Q: The target is a peptidase from Thiodictyon, and the binder is a nanobody. Residues are numbered straight along each chain as shown.

Target sequence: MTDHTPADTDCSRQEPYALQVLGEEMAPEFPHGCIVIVAPGDRRDPGSYVFAQVAGVRWFRKYVRDPQGAEYLIAEHPDYPPISLAGRDWDVLGVIVQRNIRRRIKHYP

Starting binder: QVQLVESGGGLVQAGGSLRLSCAASGRTSSIKAMGWFRQAPGKEREFVAAILRSGGRTYYADSVKGRFTISRDNAKNTVYLQMNSLKPEDTAVYYCAAEEQSYGSIVFNVGLAYWGQGTQVTVSS

Modelled complex:
Amino acid sequence: MTDHTPADTDCSRQEPYALQVLGEEMAPEFPHGCIVIVAPGDRRDPGSYVFAQVAGVRWFRKYVRDPQGAEYLIAEHPDYPPISLAGRDWDVLGVIVQRNIRRRIKHYP
Amino acid sequence: QVQLVESGGGLVQAGGSLRLSCAASGRTSSIKAMGWFRQAPGKEREFVAAILRSGGRTYYADSVKGRFTISRDNAKNTVYLQMNSLKPEDTAVYYCAAEEQSYGSIVFNVGLAYWGQGTQVTVSS
């Protein structure tokens, strides 16, 4: 059939795309069932929310740097441990620019 | 690469039950999660339920929790949605989706997922 399905399009490079958030890892800021919009790119400002790949595995997390410059991906929910990025093969795939909770929209810089 | 075919939709009275099936074919060994979404006329498509291949963990939208059950038959590469206590607001086209990406975070990438053609569910009062 046609190329109209979302799975046939590589929108991570040029166009924003949606992630359906499941579970509590990024609660309360990103509750279960919300939708986030990813703007593709390699921007990694500390404090931003990113979609990132670490050793071939993709994560939706907050990007932070400590005062010594060490880089981490952290969850909003405190029960989920930080991921140290030191010495890892990782990339930012994009930044979260929007959260949608049933039509209540929040934008992120 | 992956084809998804939904079945089991139809017309049912409120309070009734239906069971949807979604059979996957093609390169099914790469699928990491499958789920159901639905879209009512004039509304945005919304998440209904998902099941992870590894461990079988399930997730539900709050609006269906306790009434709908997602399950999987790995030998048949098929997921099911048992819908009980149906309400008129459950009326929608139900779409099956499959996700290939390895995620550490529990997300469903709607832009990269494979989608079925949909099956209509109509709940009359």
């Amino acid at each position: 059939m046609t190329d109209h399905t979302p799975a046939d399009t590589d929108c991570s490079r040029q166009e924003p795309y949606a992630l359906q958030v499941l579970g509590e890892e990024m609660a309360p800021e990103f509750p279960h069932g919300c939708i986030v919009i990813v703007a593709p790119g390699d921007r990694r400002d500390p404090g931003s929310y990113v979609f990132a790949q670490v050793a071939g595995v993709r994560w939706f997390r907050k990007y932070v740097r400590d005062p010594q410059g060490a880089e981490y991906l952290i969850a909003e929910h405190p029960d989920y441990p930080p991921i140290s990025l030191a010495g890892r093969d990782w990339d930012v795939l994009g930044v979260i620019v929007q959260r949608n909770i049933r039509r209540r929209i929040k934008h992120y810089p | 690469q992956v084809q998804l075919v939904e079945s089991g939709g139809g017309l049912v009275q409120a309070g009734g039950s239906l069971r949807l099936s979604c059979a996957a074919s093609g390169r099914t060994s790469s699928i990491k999660a499958m789920g159901w979404f639905r879209q009512a006329p004039g509304k945005e498509r919304e998440f209904v339920a998902a099941i992870l291949r590894s461990g079988g963990r399930t997730y539900y939208a709050d609006s269906v929790k306790g009434r709908f059950t997602i399950s999987r038959d790995n030998a048949k590469n098929t997921v099911y949605l048992q819908m009980n206590s149906l309400k008129p607001e459950d009326t929608a086209v139900y779409y099956c989706a499959a996700e290939e990406q390895s995620y550490g975070s529990i997300v469903f990438n709607v832009g990269l997922a494979y989608w079925g053609q949909g099956t209509q569910v109509t709940v009359s009062s």

Every structure and every outcome discussed here is computed, not measured in a laboratory.

Take two replacements made together in the binder's CDR3 loop: Ser102Arg and Phe108Tyr. In the model, does the pair tighten or loosen the complex?

A: It loosens the predicted complex, by a wide margin. In the parent, Ser102 pairs backbone to backbone with the target's Arg58, and Phe108 does the same with the target's Gln20. With both replacements in place, the model no longer settles on a trustworthy placement for either residue. Nothing here says which of the two does the damage. The starting binder remains the parent.

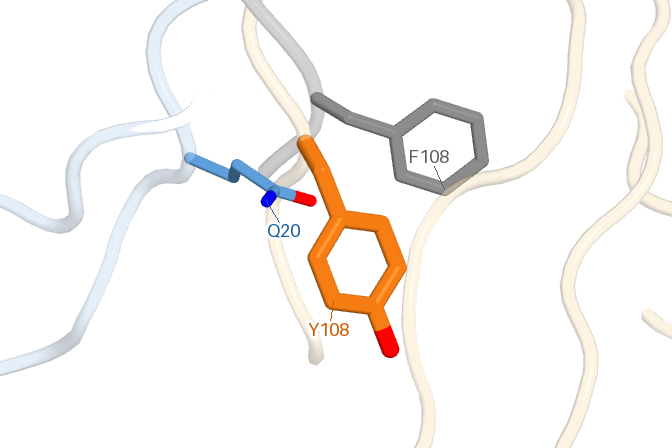
Phe108Tyr in close-up, with the old side chain gray, the new one orange and the target's Gln20 blue. Only one of the repeated predictions is pictured each time, with dashes for its possible hydrogen bonds; only those that persist from model to model count as bonds in the text.

Q: Gly104 is also in CDR3. If the Gly104Ala design were built, would it be expected to beat the parent?

A: Probably not; it is predicted to fall far short. Gly104 pairs through its backbone with the backbone of the target's Arg58, a strand residue. Alanine adds only a methyl group, yet the model loses confidence in how the residue sits. A likely reason is that there is little room for any side chain here. The parent stays as it was.

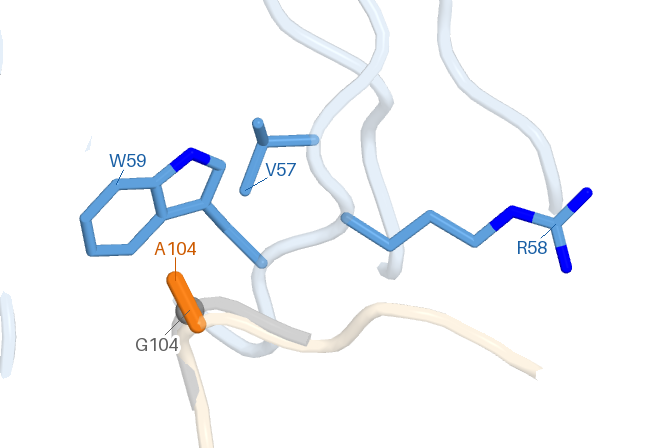
Gly104Ala in close-up, with the target's Val57, Arg58 and Trp59.

Q: Now Phe108 changes alone, as Phe108Met. Up, down or flat for predicted binding?

A: Down, and steeply. The parent's Phe108 holds a backbone pairing with the target's Gln20, and with methionine the model gives no dependable position for the residue. Methionine is also greasy and fairly large, so hydrophobicity alone is apparently not enough. The flat aromatic ring may be what matters. The parent is unchanged.

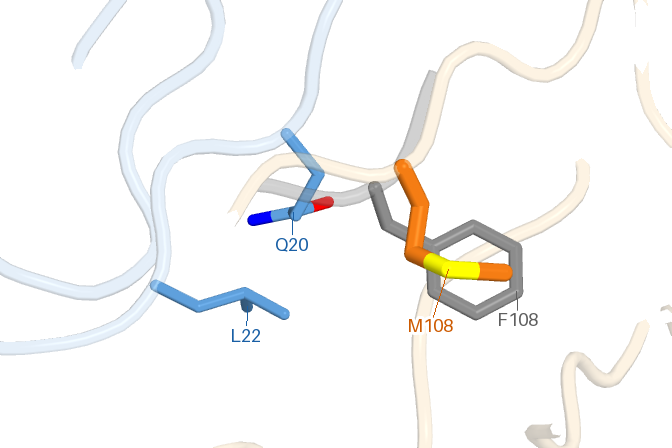
Phe108Met in close-up, with the target's Gln20 and Leu22.

Q: Two neighbours in CDR3 change together: Ser105Thr and Ile106Val. Would swapping the parent for this design improve the predicted hit?

A: Yes, a predicted improvement. The contacts themselves hardly change. Residue 105 still lies against the target's Trp59 and Phe60, and its side chain still hydrogen-bonds to Phe60's backbone and to Arg61. Residue 106 keeps its backbone pairing with the target's Leu22 and its contact with that side chain. So the contacts don't explain the gain, and it can't be divided between the two replacements. Both are carried forward, and the parent now has Thr105 and Val106.

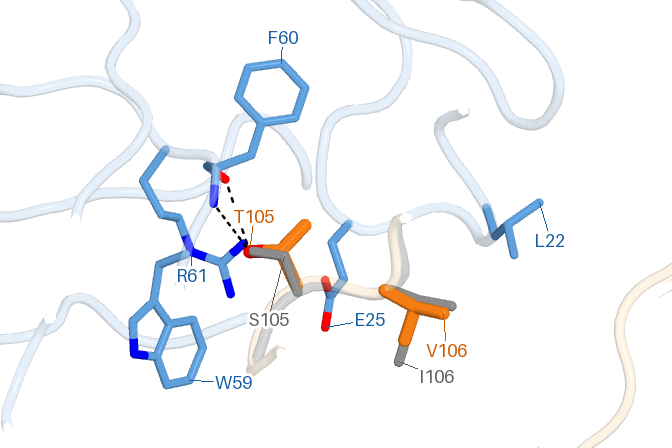
Ser105Thr and Ile106Val in close-up, with the target's Leu22, Glu25, Trp59, Phe60 and Arg61.

Q: Thr105Val keeps nearly the same shape but removes the hydroxyl. Does the modelled complex tighten or loosen?

A: It loosens greatly, according to the prediction. Valine still touches the target's Trp59 and Phe60 and adds a contact with Glu25, but both side-chain hydrogen bonds, to Phe60's backbone and to Arg61, are gone. As the two side chains are so close in size, the lost hydroxyl is the probable cause. Thr105 stays in the parent.

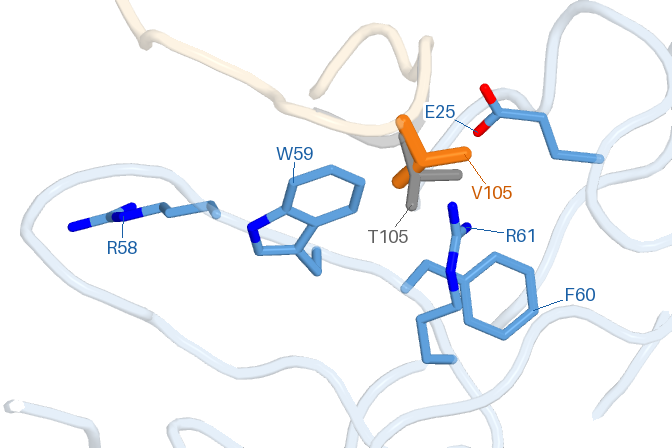
Thr105Val in close-up, with the target's Glu25, Arg58, Trp59, Phe60 and Arg61.

Q: Back to position 104, this time with a large side chain: Gly104Leu. Built as a design, would it be expected to beat the parent?

A: Probably not; the prediction puts it far behind. The parent's glycine again pairs with the backbone of the target's Arg58, and leucine leaves the model without a convincing placement. Bulk is the likely problem, in keeping with the result for alanine. Gly104 stays.

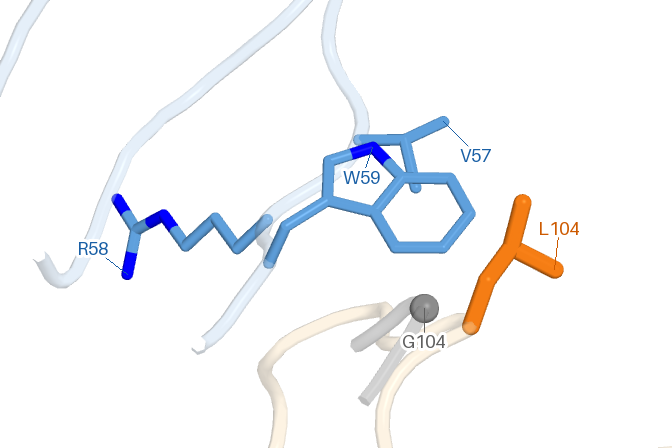
Gly104Leu in close-up, with the target's Val57, Arg58 and Trp59.

Q: The next design joins a CDR2 replacement, Tyr59His, to one in CDR3, Phe108Pro. Up, down or flat?

A: Down, with a large predicted loss. In the parent, Tyr59 lies against the target's Leu22 and Gly23, while Phe108 touches Gln20 and pairs with its backbone. Neither new residue is placed with confidence. Proline is generally a poor fit for strand-like pairing, which may contribute, but the design can't show how much histidine adds. The parent stands.

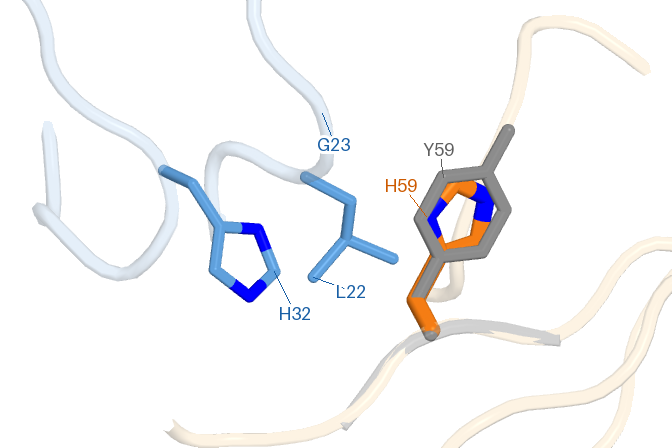
Tyr59His in close-up, laid onto the parent's pose, with the target's Leu22, Gly23 and His32.

Q: Further along CDR3 is Asn109. Would swapping the parent for the Asn109Thr design improve the predicted hit?

A: No, a predicted setback, though not among the largest. Threonine keeps both of asparagine's contacts, with the target's Tyr17 and Leu19. Nearby, Val107 even gains a contact with Gln20, and Phe108 one with Leu22. The listed contacts therefore don't account for the loss. Asn109 is kept.

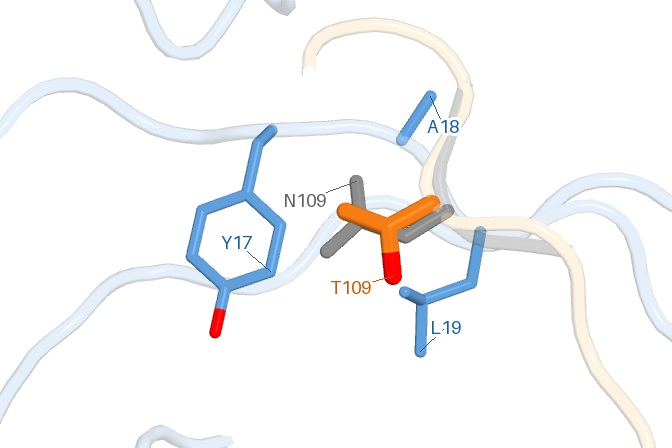
Asn109Thr in close-up, with the target's Tyr17, Ala18 and Leu19.

Q: Tyr59 in CDR2 now changes alone, to arginine: Tyr59Arg. Does the complex tighten or loosen in the model?

A: It loosens, a plain predicted loss. Arginine's side chain gains a hydrogen bond to the backbone of the target's Leu22 and still touches that residue, but the contact with Gly23 disappears. One new hydrogen bond seemingly doesn't repay the loss of an aromatic ring resting on this loop. Tyr59 remains.

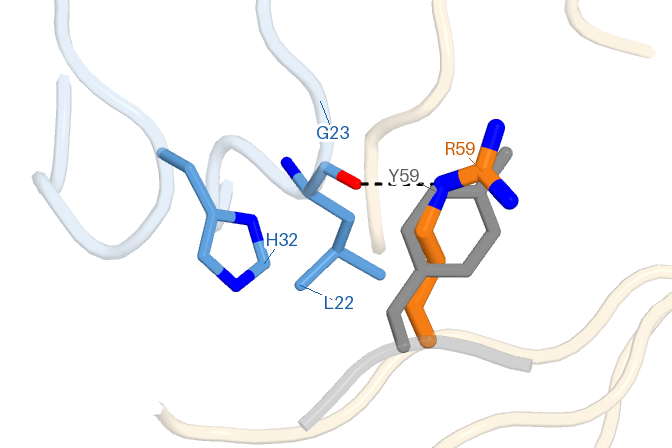
Tyr59Arg in close-up, with the target's Leu22, Gly23 and His32.

Q: Ser102 changes by itself this time: Ser102Thr. Would the design, if built, be expected to beat the parent?

A: Probably not; the two are predicted to be about even. The backbone pairing with the target's Arg58 survives, and threonine adds a contact with Val57. That small extra contact evidently counts for little in the prediction. Ser102 stays in the parent.

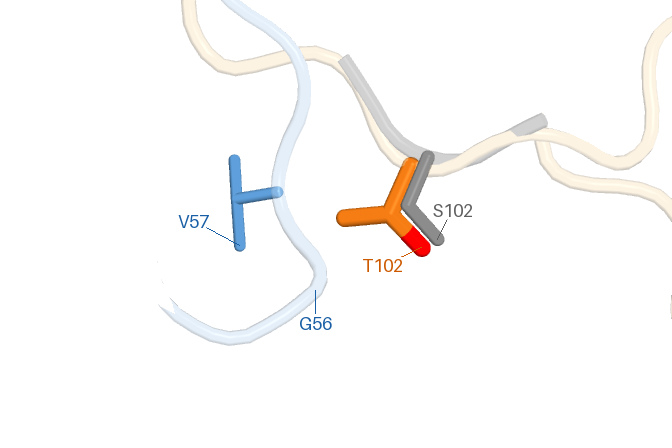
Ser102Thr in close-up, with the target's Gly56 and Val57.

Q: Thr105Met puts a longer, greasy side chain at position 105. Up, down or flat?

A: Down, and by a lot in the prediction. Methionine reaches the target's Glu25, Met26 and Phe60, but it gives up the contact with Trp59 and both of threonine's hydrogen bonds, to Phe60's backbone and to Arg61. Val107 also loses its contact with Leu19. As with valine, a side chain that can't make those hydrogen bonds probably costs more than its new contacts return. Thr105 holds its place.

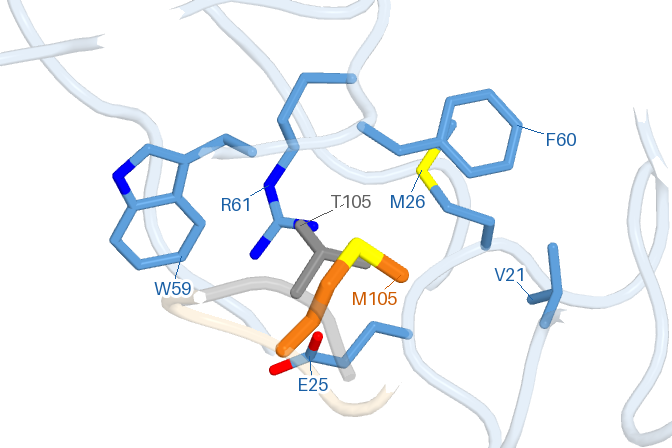
Thr105Met in close-up, with the target's Val21, Glu25, Met26, Trp59, Phe60 and Arg61.

Q: Near the end of CDR3 sits Leu112. Would Leu112Glu make the predicted hit better?

A: Yes, a predicted improvement. The parent's leucine does almost nothing at the interface beyond a faint contact with the target's Ser12. Glutamate forms a salt bridge with the target's Arg58. Putting a negative charge beside a positive one, in place of an idle greasy side chain, is the likely source of the gain. Glu112 joins Thr105 and Val106 in the parent.

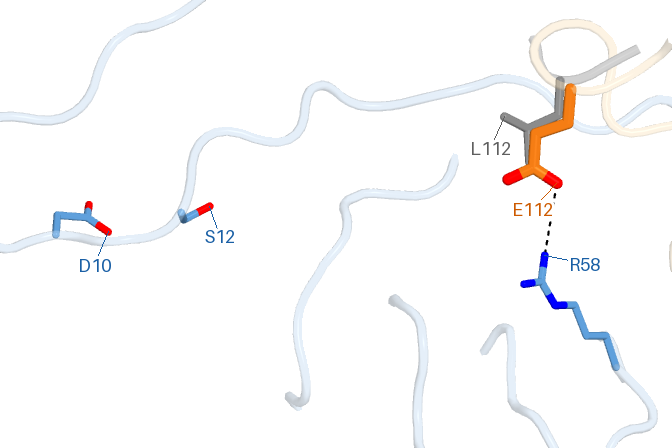
Leu112Glu in close-up, with the target's Asp10, Ser12 and Arg58.

Q: Position 102 again, now with a positive charge: Ser102Lys. Does the model show a tighter or looser complex?

A: Neither; the modelled complex is about as strong as before. Lysine keeps the backbone pairing with the target's Arg58 and, as threonine did, touches Val57. The position seems to work mainly through its backbone, so the side chain matters little. The parent keeps Ser102.

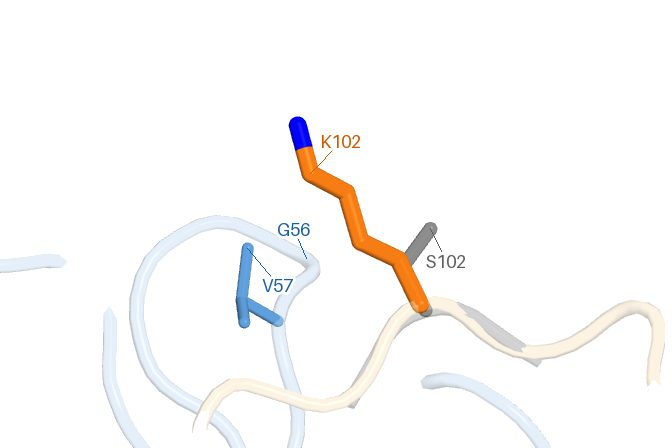
Ser102Lys in close-up, with the target's Gly56 and Val57.

Q: Another pair spans CDR2 and CDR3: Tyr59Thr with Phe108Tyr. If built, would this design be expected to beat the parent?

A: Probably not; a large shortfall is predicted. The parent's Tyr59 touches the target's Leu22, Gly23 and His32, and its Phe108 touches Leu22 while pairing with Gln20's backbone. The model can't place either replacement reliably. Threonine takes away an aromatic ring and tyrosine adds a hydroxyl to one, but the blame can't be split. The parent is unchanged.

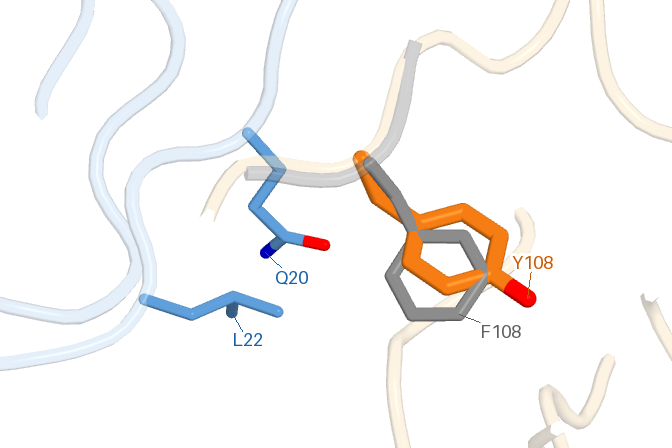
Phe108Tyr in close-up, with the target's Gln20 and Leu22.

Q: Tyr103 lies in the middle of CDR3. With Tyr103Lys, up, down or flat?

A: Down, a plain predicted loss. Tyrosine rests against the target's Phe51 and Arg58. Lysine loses Phe51 and makes only faint contact with Val57 and Arg58. It offers no ring to lie against Phe51, and its positive charge is probably unwelcome beside an arginine. Tyr103 stays.

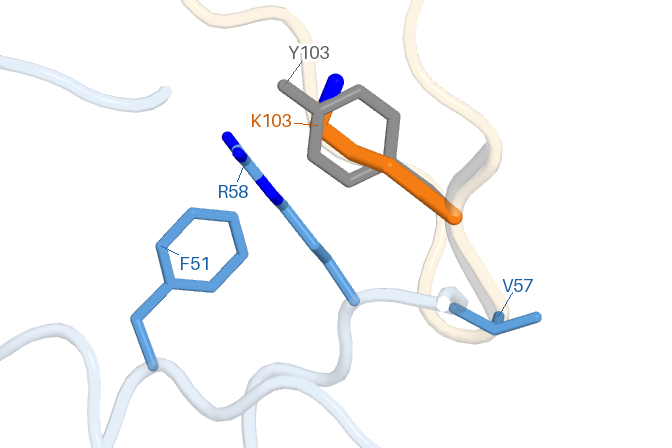
Tyr103Lys in close-up, with the target's Phe51, Val57 and Arg58.

Q: Phe108His swaps one ring for a smaller, more polar one. Would it improve the predicted hit?

A: No, a severe predicted setback. The backbone pairing with the target's Gln20 survives, but the contact with Leu22 is lost. That suggests the pairing isn't sufficient alone, and that a greasy ring against Leu22 matters too. Phe108 is retained.

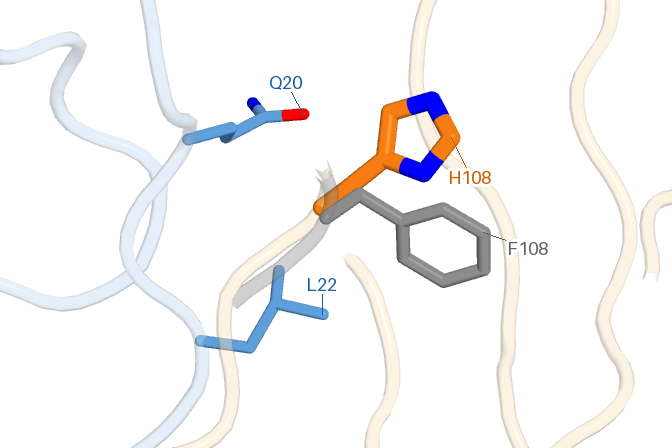
Phe108His in close-up, with the target's Gln20 and Leu22.

Q: Last in CDR3 comes Val110Leu, one carbon larger. Does the complex tighten or loosen in the model?

A: It tightens, as a predicted improvement. The parent's valine makes only slight contact with the target's Ala18. Leucine lies against both Ala18 and Gln20, and the backbone pairing with Ala18 is present. Its greater reach over a greasy patch probably helps. Leu110 is carried forward.

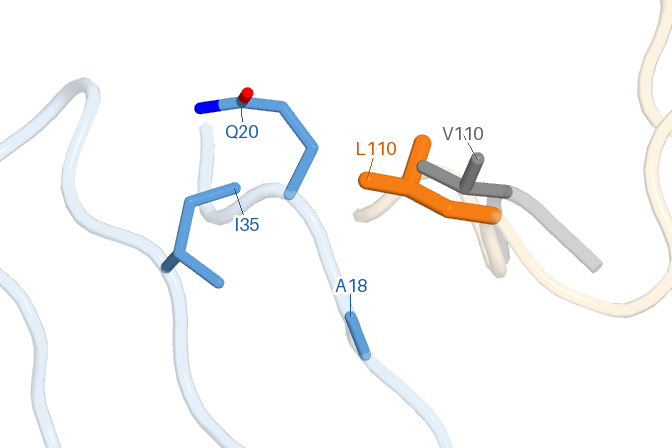
Val110Leu in close-up, with the target's Ala18, Gln20 and Ile35.

Q: Which design is the overall best, then?

A: This last one, with Thr105, Val106, Leu110 and Glu112. It is predicted to be far better than the starting binder, and its modelled interface is confident. Glu112 now bridges to the target's Arg13 as well as Arg58.

Final binder: QVQLVESGGGLVQAGGSLRLSCAASGRTSSIKAMGWFRQAPGKEREFVAAILRSGGRTYYADSVKGRFTISRDNAKNTVYLQMNSLKPEDTAVYYCAAEEQSYGTVVFNLGEAYWGQGTQVTVSS

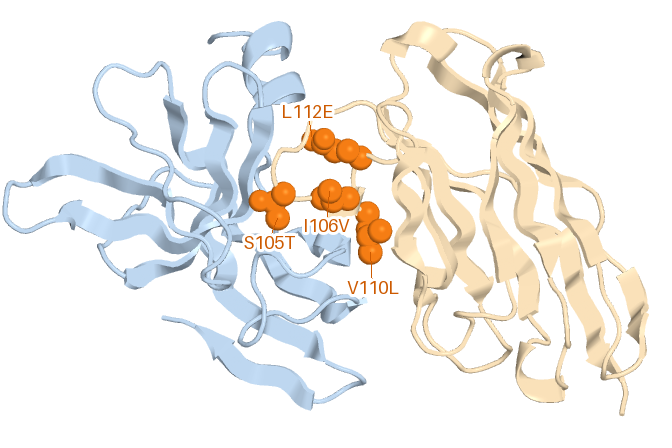
The whole final complex, with the target pale blue, the binder pale orange and the side chains that differ from the start as orange spheres.

Q: What does this target want from a binder?

A: The predictions favor a CDR3 that runs along the target's strands, pairing by backbone with Ala18, Gln20, Leu22 and Arg58. Position 104 should stay glycine, since even alanine is costly. Position 108 wants phenylalanine: methionine and histidine each fail alone, while tyrosine and proline were tried only alongside other changes. Position 105 needs a side chain that is compact and can hydrogen-bond, so threonine suits it and valine and methionine don't. Whether threonine beats serine is less certain, because it arrived together with Val106.

Aromatic tyrosines are favored at 59, against the Leu22 loop, and at 103, against Phe51 and Arg58; arginine at the first and lysine at the second are predicted to weaken binding. Asparagine is preferred to threonine at 109, for reasons the contacts don't reveal. Leucine at 110 covers Ala18 and Gln20 better than valine, and glutamate at 112 answers the target's arginines. Position 102 is tolerant: threonine and lysine are both neutral, and arginine was seen only in a pair. Above all, avoid bulk at 104, the loss of the hydrogen-bonding side chain at 105, and any swap for the phenylalanine at 108.